An antibody Fv against a LexA repressor DNA-binding domain

The target was a protein from Lederbergia galactosidilytica that contains a LexA repressor DNA-binding domain, and the sequence used may represent just one domain of it.

Target sequence: MNRSNQGAFKTRNLSWRQKEIILAIKEYVEDNGYPPSYRELTNLVGLKSVSTLAGHLDRLKAKGYVSFMPGLPRTLSLNKEINVE

The binder was a 220-residue antibody Fv, numbered here sequentially along each chain.

Starting design: VH: DVQLQESGPSLVKPSQTLSLTCSVTGDSSTVNYVSWIRKFPGNRLEYMGFVFLKRYTAYNPSLKSRISITRDTSKNQYYLDLNSVTTEDTATYYCANRDGDYWGQGTLVTVSA VL: DIVLTQSPATLSVTPGNSVSLSCRASQSVDDHLHWYQQKSHESPRLLIKYASERASGIPSRFSGSGSGTDFTLSINSVETEDFGMYFCQQDYTILSTFGGGTKLEIK

Structure prediction before any mutation:
């Protein structure tokens, strides 16, 4: 199977909201040298609640895009790159 | 609560650049994604594009390289630049947040010789 | 591009009657379909998000249904303040698109 089929499948499994979350983590880390808190990330992406964000992060973790240590602040890390262009 | 407000010229001549500002006030730290949308005289809405965070943008292909959307985080302002306008660009221009629950009041821009 | 086709283009109704407005997407947008109302000289107002969730402050006479490609906005017992334009919008893709609109007018 060529690269386009594998990449397209992985890309199609993320909602644009989830891609926005990944981009916000990436930019925050580039600017600050450490990952955002859940509250900060919720505000950056304009979500109404941390609970909604946490749901997205759980799905992103299940898909292998992020890692984090439950209950510990600022432990988000990005495991995979995405193409949003 | 968040408020958005468009500002800029109401009249622009053909071939010039249309430049508009969206000012965000209130709880502005929650607004990091601003879209520009325009409504043509026939009540058709066109999504023009967005800027997200500091540097992520996407633009409607119909506007090609004529459009630029930028942001000044220190001023809580977002900018629309549309180059080489024609009378077909006459519209009411809006800025809105990501989810569309906050819109500016809109500004009518007429392109006329 | 995902094209959203709204029908009918114009809908004439006597206040008190109920109506349904259609939005069809050229490809699946899952539940990422939102409805706006725009009255003359006003900004668009978000009515329904994610196909069926009423936005804050929206009266219960407005409801939405559908998923994938076929979506419906229903207005039960139309009131005089409901006349105006109605647009569907998808944000499933990186660039959002709007439907062509349905004008709701008094019969």
């Amino acid at each position: 199977m060529n690269r386009s089929n594998q990449g397209a499948f992985k890309t199609r499994n993320l909602s644009w909201r989830q891609k926005e979350i990944i981009l916000a983590i990436k930019e925050y880390v580039e600017d600050n040298g450490y990952p955002p808190s859940y509250r900060e990330l919720t505000n950056l992406v304009g979500l109404k609640s941390v609970s909604t964000l946490a749901g997205h992060l759980d799905r992103l973790k299940a898909k292998g895009y992020v890692s984090f240590m439950p209950g510990l602040p600022r432990t988000l890390s990005l495991n995979k790159e995405i193409n949003v262009e | 609560d968040v408020q958005l407000q468009e500002s800029g010229p109401s009249l622009v001549k053909p071939s010039q650049t249309l430049s508009l500002t969206c000012s965000v006030t209130g709880d502005s730290s929650t607004v990091n994604y601003v879209s520009w949308i325009r409504k043509f005289p026939g009540n058709r809405l066109e999504y023009m594009g967005f800027v997200f965070l500091k540097r992520y943008t996407a633009y409607n292909p119909s506007l090609k390289s004529r459009i630029s959307i930028t942001r000044d985080t220190s001023k809580n302002q977002y900018y629309l630049d549309l180059n080489s306008v024609t009378t077909e660009d006459t519209a009411t221009y809006y800025c809105a947040n990501r989810d569309g629950d906050y819109w500016g009041q809109g500004t009518l821009v007429t392109v006329s010789a | 591009d995902i094209v959203l086709t709204q029908s009918p283009a114009t809908l004439s109704v006597t206040p008190g009657n109920s109506v349904s407005l259609s939005c069809r997407a050229s490809q699946s947008v899952d539940d990422h379909l939102h409805w706006y109302q725009q009255k003359s000289h006003e900004s668009p107002r978000l009515l329904i998000k994610y196909a069926s969730e009423r936005a804050s402050g929206i009266p219960s006479r407005f409801s939405g249904s559908g998923s994938g490609t076929d979506f419906t906005l229903s207005i039960n017992s139309v009131e005089t303040e409901d006349f105006g334009m109605y647009f569907c919008q998808q944000d499933y893709t990186i660039l959002s698109t709007f439907g062509g609109g349905t004008k709701l007018e008094i019969k």

The site on the target was mostly helical. One stretch presented Trp16 and Arg17, then Glu20, Leu23, Ala24 and Lys26, and then an acidic cluster of Glu27, Glu30 and Asp31. A second helical stretch supplied Asn43, Leu44 and Val45, while loops added Asn13, Ser15, Gly46 and Lys48.

Every structure and outcome described here came from computation, and none from experiment. In each round, a script made substitutions in the current lead, the best design up to that point, and the variant was compared with it.

Round 1. The starting design received heavy-chain Tyr33Val + Leu53Asp + Asp101Gly. Tyr33 had rested against the target's Glu20, Leu53 had lain on its Ala24 and Glu27, and Asp101 had formed a salt bridge with its Lys48. Predicted binding was far weaker, and the complex could not be modelled with confidence. Losing a ring, losing a charge pair and placing an acid near the target's Glu27 were all plausible costs, but they could not be separated.

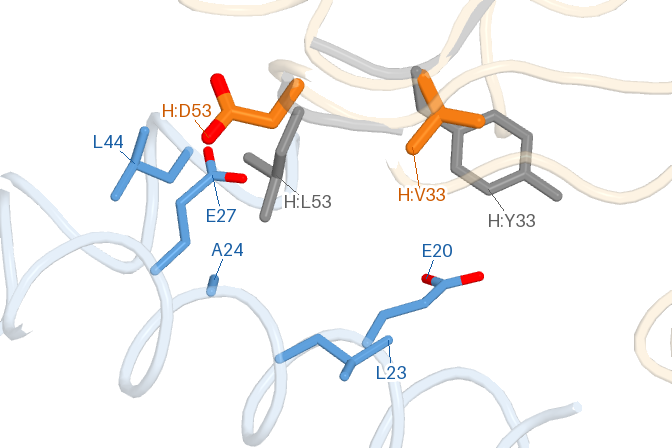
Heavy-chain Leu53Asp and Tyr33Val laid onto the earlier pose near target Glu20, Leu23, Ala24, Glu27 and Leu44, with old side chains gray, new ones orange and target residues blue. In every panel, a dashed line is a polar contact in that particular model; only those that persist from model to model count as bonds in the text.

Round 2. Heavy-chain Leu53Ile came alone, changing the CDR-H2 side chain that covered the target's Ala24 and Glu27. The variant underperformed badly in silico and yielded no reliable pose. Isoleucine matches leucine in size and hydrophobicity but branches closer to the backbone, so this position probably depended on shape as well as on being nonpolar.

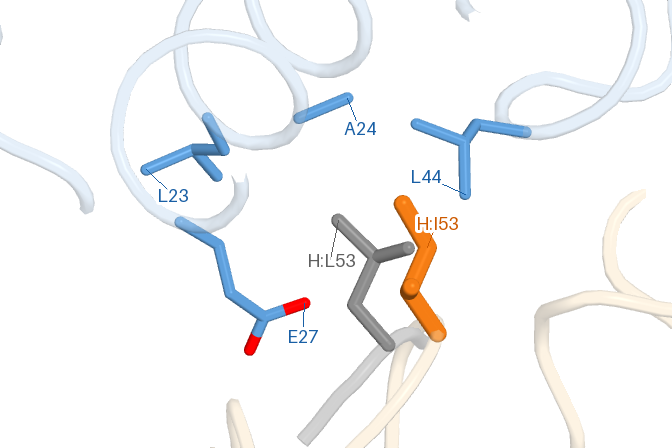
Heavy-chain Leu53Ile beside target Leu23, Ala24, Glu27 and Leu44.

Round 3. Heavy-chain Tyr33Ala took away the CDR-H1 ring that leaned on the target's Glu20. This was expected to hurt greatly, and no convincing binding arrangement emerged. With nothing else changed, the loss belonged to this position, where a methyl group presumably could not fill the space of a tyrosine.

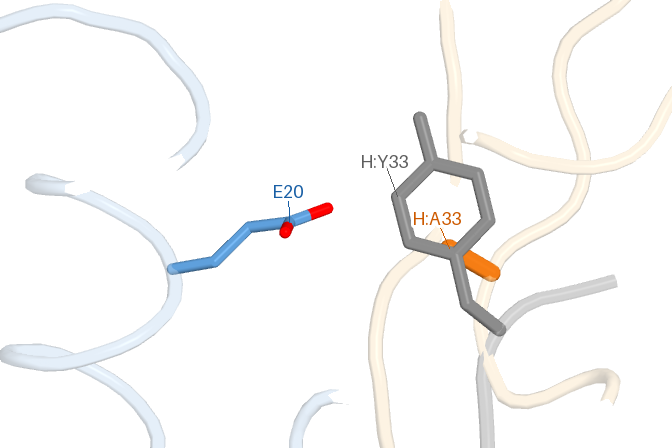
Heavy-chain Tyr33Ala with target Glu20.

Round 4. Next came heavy-chain Tyr33Lys + Arg98Asp. Both original residues met the target's Glu20, the tyrosine by packing and the arginine through a salt bridge. Arg98 also lay against the target's Arg17, despite their shared positive charge. The result was a much poorer predicted binder, with no dependable pose. On paper, lysine might have paired with that glutamate and aspartate with that arginine. The lost packing and a new acid near the target's Glu20 may have outweighed any such benefit.

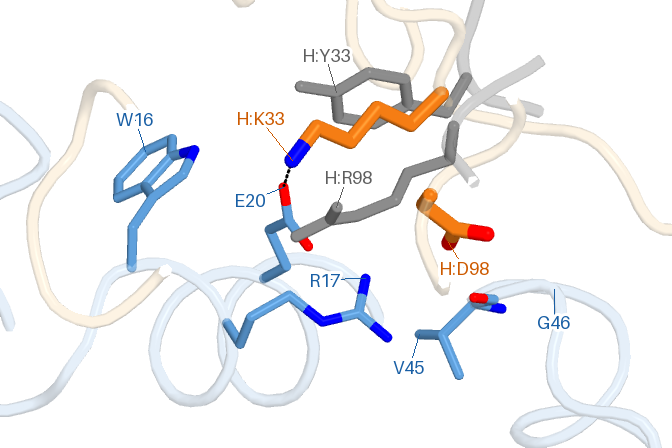
Heavy-chain Arg98Asp and Tyr33Lys among target Trp16, Arg17, Glu20, Val45 and Gly46.

Round 5. Heavy-chain Arg98Thr + light-chain Tyr92Glu changed both CDR3 loops. The arginine had spanned the target's Arg17 and Glu20, whereas the tyrosine only grazed its Trp16. Predicted binding fell sharply, and the Fv could not be placed with any certainty. Threonine had neither the reach nor the charge to replace the salt bridge, which was a likely cause, though the new glutamate may have contributed.

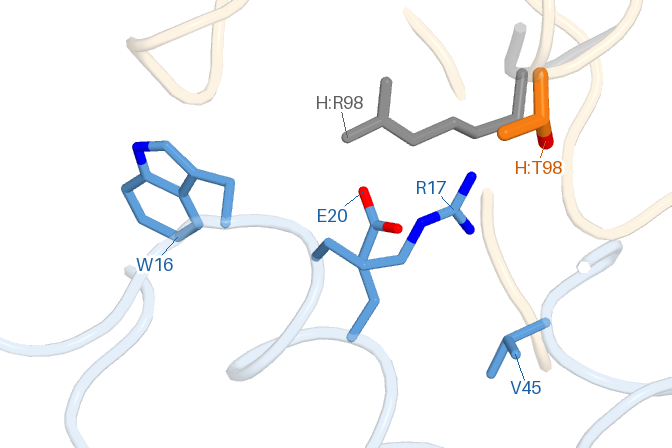
Heavy-chain Arg98Thr laid onto the earlier pose near target Trp16, Arg17, Glu20 and Val45.

Round 6. The substitutions were heavy-chain Ser29Ile + light-chain Ile94Ser. Ser29 had brushed the target's Asn43, and Ile94 had sat against its Trp16. This variant outperformed the starting design in silico and became the current lead. Ile29 remained marginal, while Ser94 kept the tryptophan contact and added a hydrogen bond to the backbone of the target's Val84. Heavy-chain Tyr33 gained a hydrogen bond to the target's Trp16. Light-chain Tyr92 now met the target's Ser15 and formed a backbone-to-backbone hydrogen bond with its Trp16. The smaller serine may have let CDR-L3 settle closer, although neither substitution was tested alone.

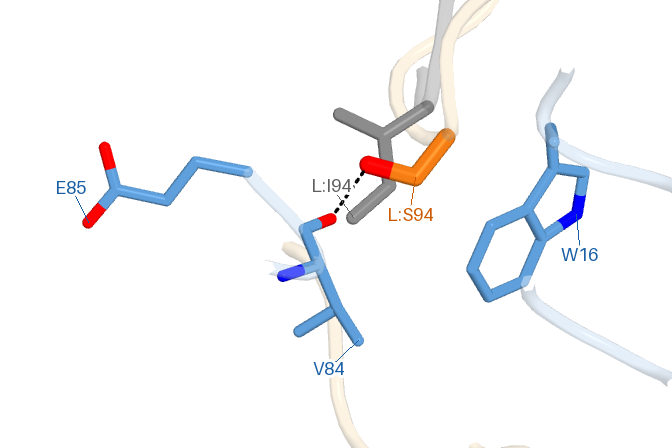
Light-chain Ile94Ser with target Trp16, Val84 and Glu85.

Round 7. Heavy-chain Arg55Asn + Asp99Lys + light-chain Asp91Val altered three charged residues. Arg55 had formed salt bridges with the target's Glu27, Glu30 and Asp31, also lying against Glu27 and hydrogen-bonding to it through the backbone. Asp99 had paired with the target's Arg17, and Asp91 had only skimmed its Trp16. The combination was expected to hurt severely. None of the new residues held a stable contact, and the pose shifted. Heavy-chain Asn32 and Arg98 gained contacts with the target's Leu44 and Val45, while several around its Ser15, Trp16 and Arg17 disappeared. The likely problem was lost charge matching on both sides of the site.

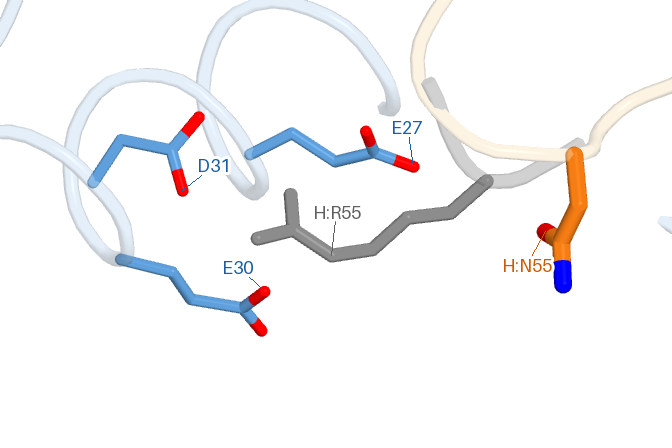
Heavy-chain Arg55Asn facing target Glu27, Glu30 and Asp31.

Round 8. Heavy-chain Ile29Ser + light-chain Ser94Pro revisited the positions from round 6. Ile29 had been just within reach of the target's Asn43, and Ser94 had engaged its Trp16 and the backbone of its Val84. The variant fell far below the current lead in silico and gave no trustworthy pose. Because the starting design had tolerated Ser29, suspicion fell on the proline, which lacks a hydrogen-bond donor and may have distorted CDR-L3.

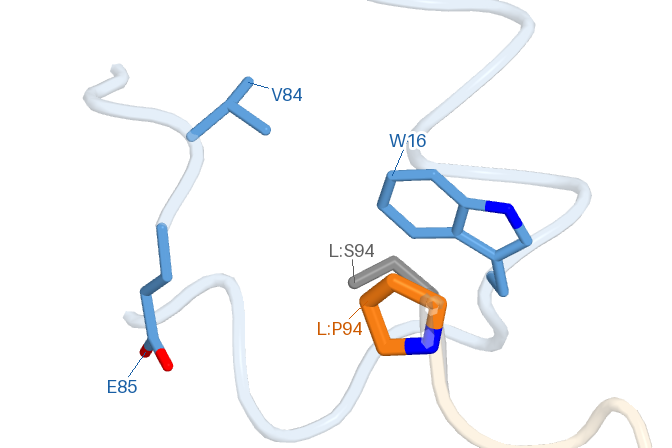
Light-chain Ser94Pro with target Trp16, Val84 and Glu85.

Round 9. This round combined heavy-chain Leu53Tyr + light-chain Tyr92Leu + Thr93Ile. In the current lead, Leu53 covered the target's Leu23, Ala24 and Glu27. Tyr92 contacted the target's Ser15 and Trp16 backbone, and Thr93 lay at the edge of that tryptophan. Predicted binding was much weaker, with the pose left uncertain. A tyrosine may have been too bulky for the leucine's place, consistent with the shape sensitivity seen in round 2, but the light-chain changes could also have been responsible.

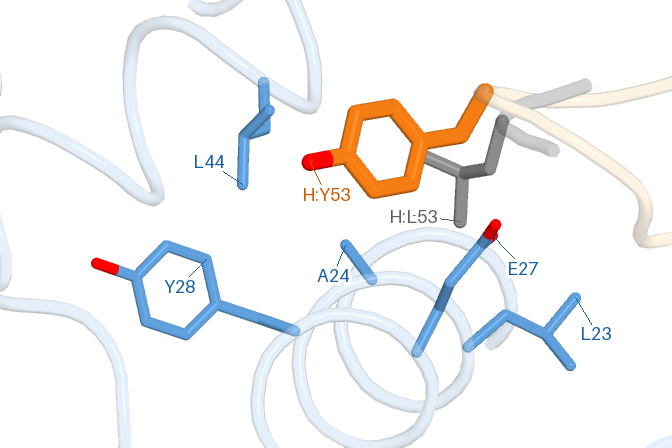
Heavy-chain Leu53Tyr near target Leu23, Ala24, Glu27, Tyr28 and Leu44.

Round 10. Heavy-chain Ala58Gly removed a methyl group from a CDR-H2 residue with no lasting contact with the target. The variant was a better predicted binder and took over as the current lead. Glycine made no stable contact either, so the contacts did not explain the gain. Extra backbone freedom was one possibility.

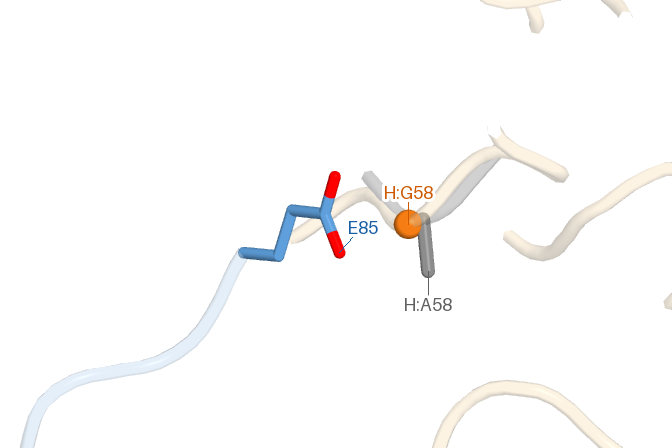
Heavy-chain Ala58Gly with target Glu85.

Round 11. Heavy-chain Arg98Lys kept the positive charge of the residue that lay along the target's Arg17 and paired with its Glu20. It underperformed the current lead in silico by a wide margin. Lysine preserved the salt bridge but lost the contact with the target's Arg17. Heavy-chain Tyr33 also let go of the target's Trp16 and Glu20, and light-chain Tyr92 left its Ser15. Charge alone was evidently insufficient. Arginine's flat guanidinium group, which can stack even against another arginine, probably helped organize the surrounding interface.

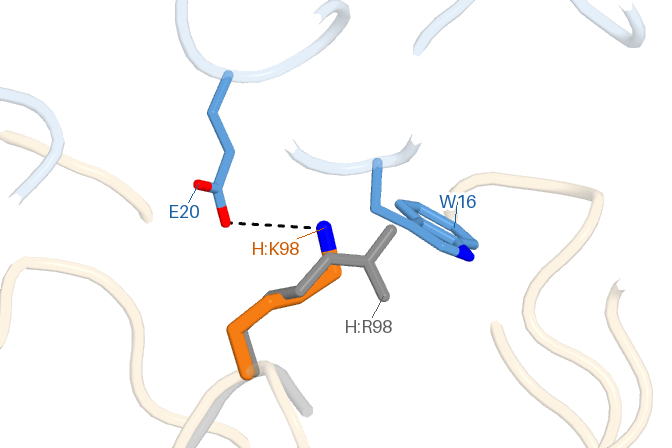
Heavy-chain Arg98Lys near target Trp16 and Glu20, with the old binder laid onto the new pose.

Round 12. Heavy-chain Val31Ile + light-chain Glu53Thr + Ser96Phe changed three residues, none of which had consistently touched the target. Together they were expected to help, and all were carried forward in the current lead. Phe96 now rested against the target's Trp16, while Ile31 and Thr53 stayed out of steady contact. Heavy-chain Asp101 regained its salt bridge with the target's Lys48, and light-chain Lys49 no longer sat close to that like charge. Aromatic packing and better charge pairing were both plausible reasons, with no single substitution isolated.

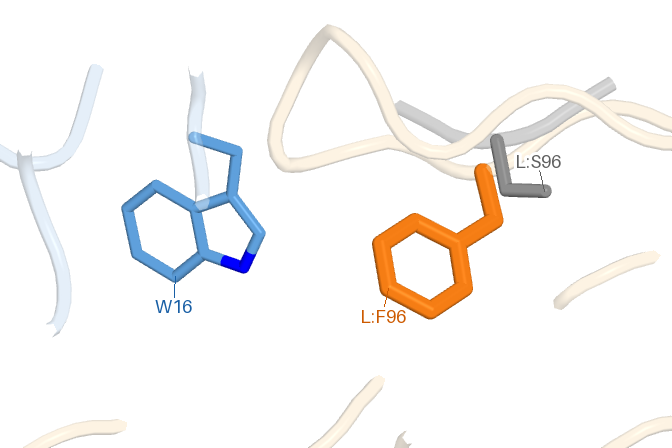
Light-chain Ser96Phe beside target Trp16.

Round 13. Heavy-chain Thr57Lys put a positive charge at a CDR-H2 position that had no persistent contact with the target. Predicted binding was about the same, and the substitution was not kept. The lysine found no partner, suggesting that it lay too far from the target's acidic cluster to matter.

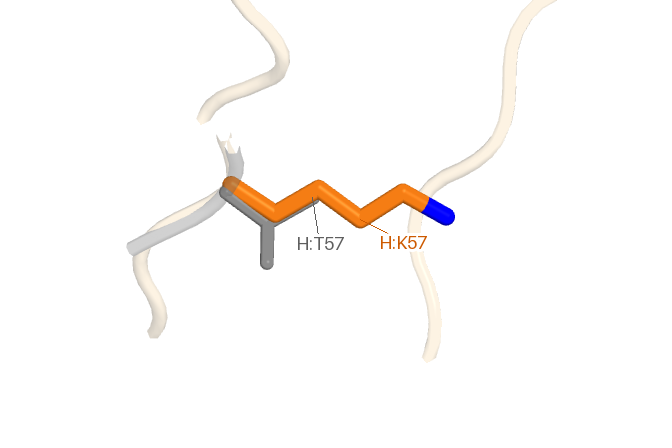
Heavy-chain Thr57Lys, with no target residue near enough to be drawn.

Round 14. The substitutions were heavy-chain Asn32Pro + Arg55Asp + Asp99Asn. Asn32 had hydrogen-bonded to the backbone of the target's Leu44, Arg55 had engaged its acidic cluster, and Asp99 had paired with its Arg17. The variant was a poorer predicted binder, so the current lead stood. Pro32 settled against the target's Val45 and Gly46, and Asn99 hydrogen-bonded to its Arg17 and Gly46 backbone, but Asp55 made no stable contact. Neighboring heavy-chain residues gained some contacts and lost others. The new interactions apparently could not repay the missing salt bridges.

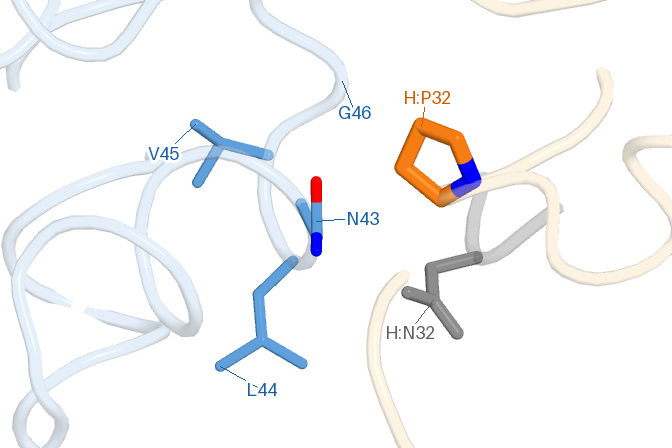
Heavy-chain Asn32Pro near target Asn43, Leu44, Val45 and Gly46.

Round 15. Heavy-chain Tyr33Arg + Phe52Ser replaced two aromatic residues that both lay against the target's Glu20. Tyr33 also hydrogen-bonded to the target's Trp16, and Phe52 reached its Val45. Predicted binding dropped steeply, and no credible pose was found. Although arginine could in principle have paired with the glutamate, removing both rings probably cost too much packing.

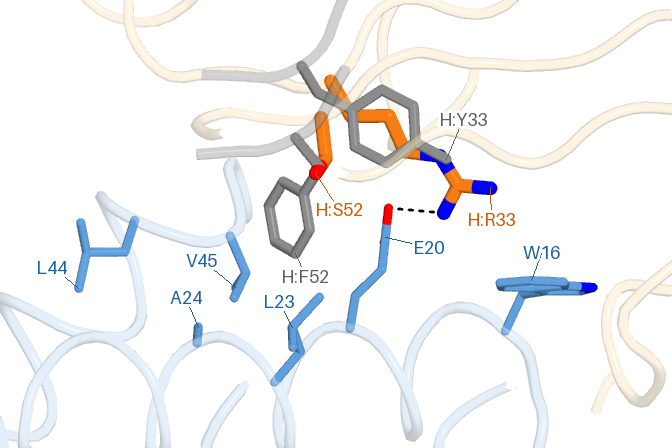
Heavy-chain Tyr33Arg and Phe52Ser among target Trp16, Glu20, Leu23, Ala24, Leu44 and Val45.

The best design overall came from round 12. It carried heavy-chain Ser29Ile + Val31Ile + Ala58Gly and light-chain Glu53Thr + Ile94Ser + Ser96Phe. It was a far better predicted binder than the starting design, and its interface was modelled with confidence.

Final design: VH: DVQLQESGPSLVKPSQTLSLTCSVTGDSITINYVSWIRKFPGNRLEYMGFVFLKRYTGYNPSLKSRISITRDTSKNQYYLDLNSVTTEDTATYYCANRDGDYWGQGTLVTVSA VL: DIVLTQSPATLSVTPGNSVSLSCRASQSVDDHLHWYQQKSHESPRLLIKYASTRASGIPSRFSGSGSGTDFTLSINSVETEDFGMYFCQQDYTSLFTFGGGTKLEIK

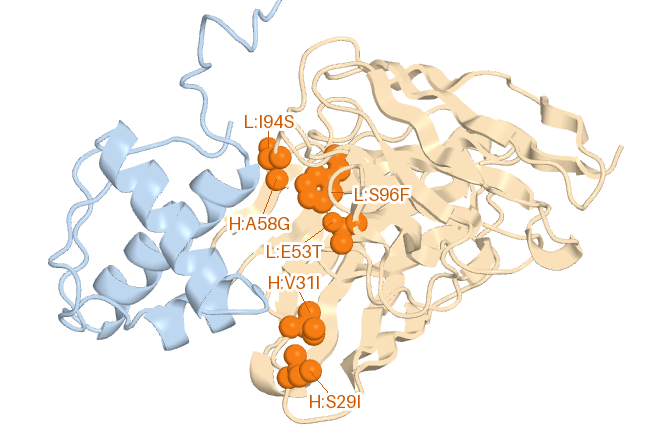
The whole final complex, with the target pale blue, the binder pale orange and side chains that differ from the start shown as orange spheres.

Taken together, the predictions favored keeping the heavy-chain core and building up contacts around the target's Trp16. Single substitutions gave the clearest evidence for that core: tyrosine at heavy-chain 33 against the target's Glu20, leucine at 53 over its Ala24, Glu27 and Leu44, and arginine at 98 across its Arg17 and Glu20. Around the target's Trp16, the favored arrangement combined heavy-chain Tyr33 and Phe50 with light-chain Tyr92, a small Ser94 and an aromatic Phe96. Glycine was preferred to alanine at heavy-chain 58, for reasons that remained unclear.

The predictions also favored matched charges, though that evidence came from combined substitutions and the modelled contacts. Heavy-chain Lys54 and Arg55 faced the target's acidic cluster, while heavy-chain Asp99 and Asp101 met its Arg17 and Lys48. Heavy-chain Phe52 and Tyr56 added aromatic packing, and Asn32 a hydrogen bond to the target's backbone. The changes to avoid, by these predictions, were removing the rings around the target's Glu20, neutralizing or reversing paired charges, putting proline at light-chain 94, and treating isoleucine or lysine as a safe stand-in for heavy-chain Leu53 or Arg98.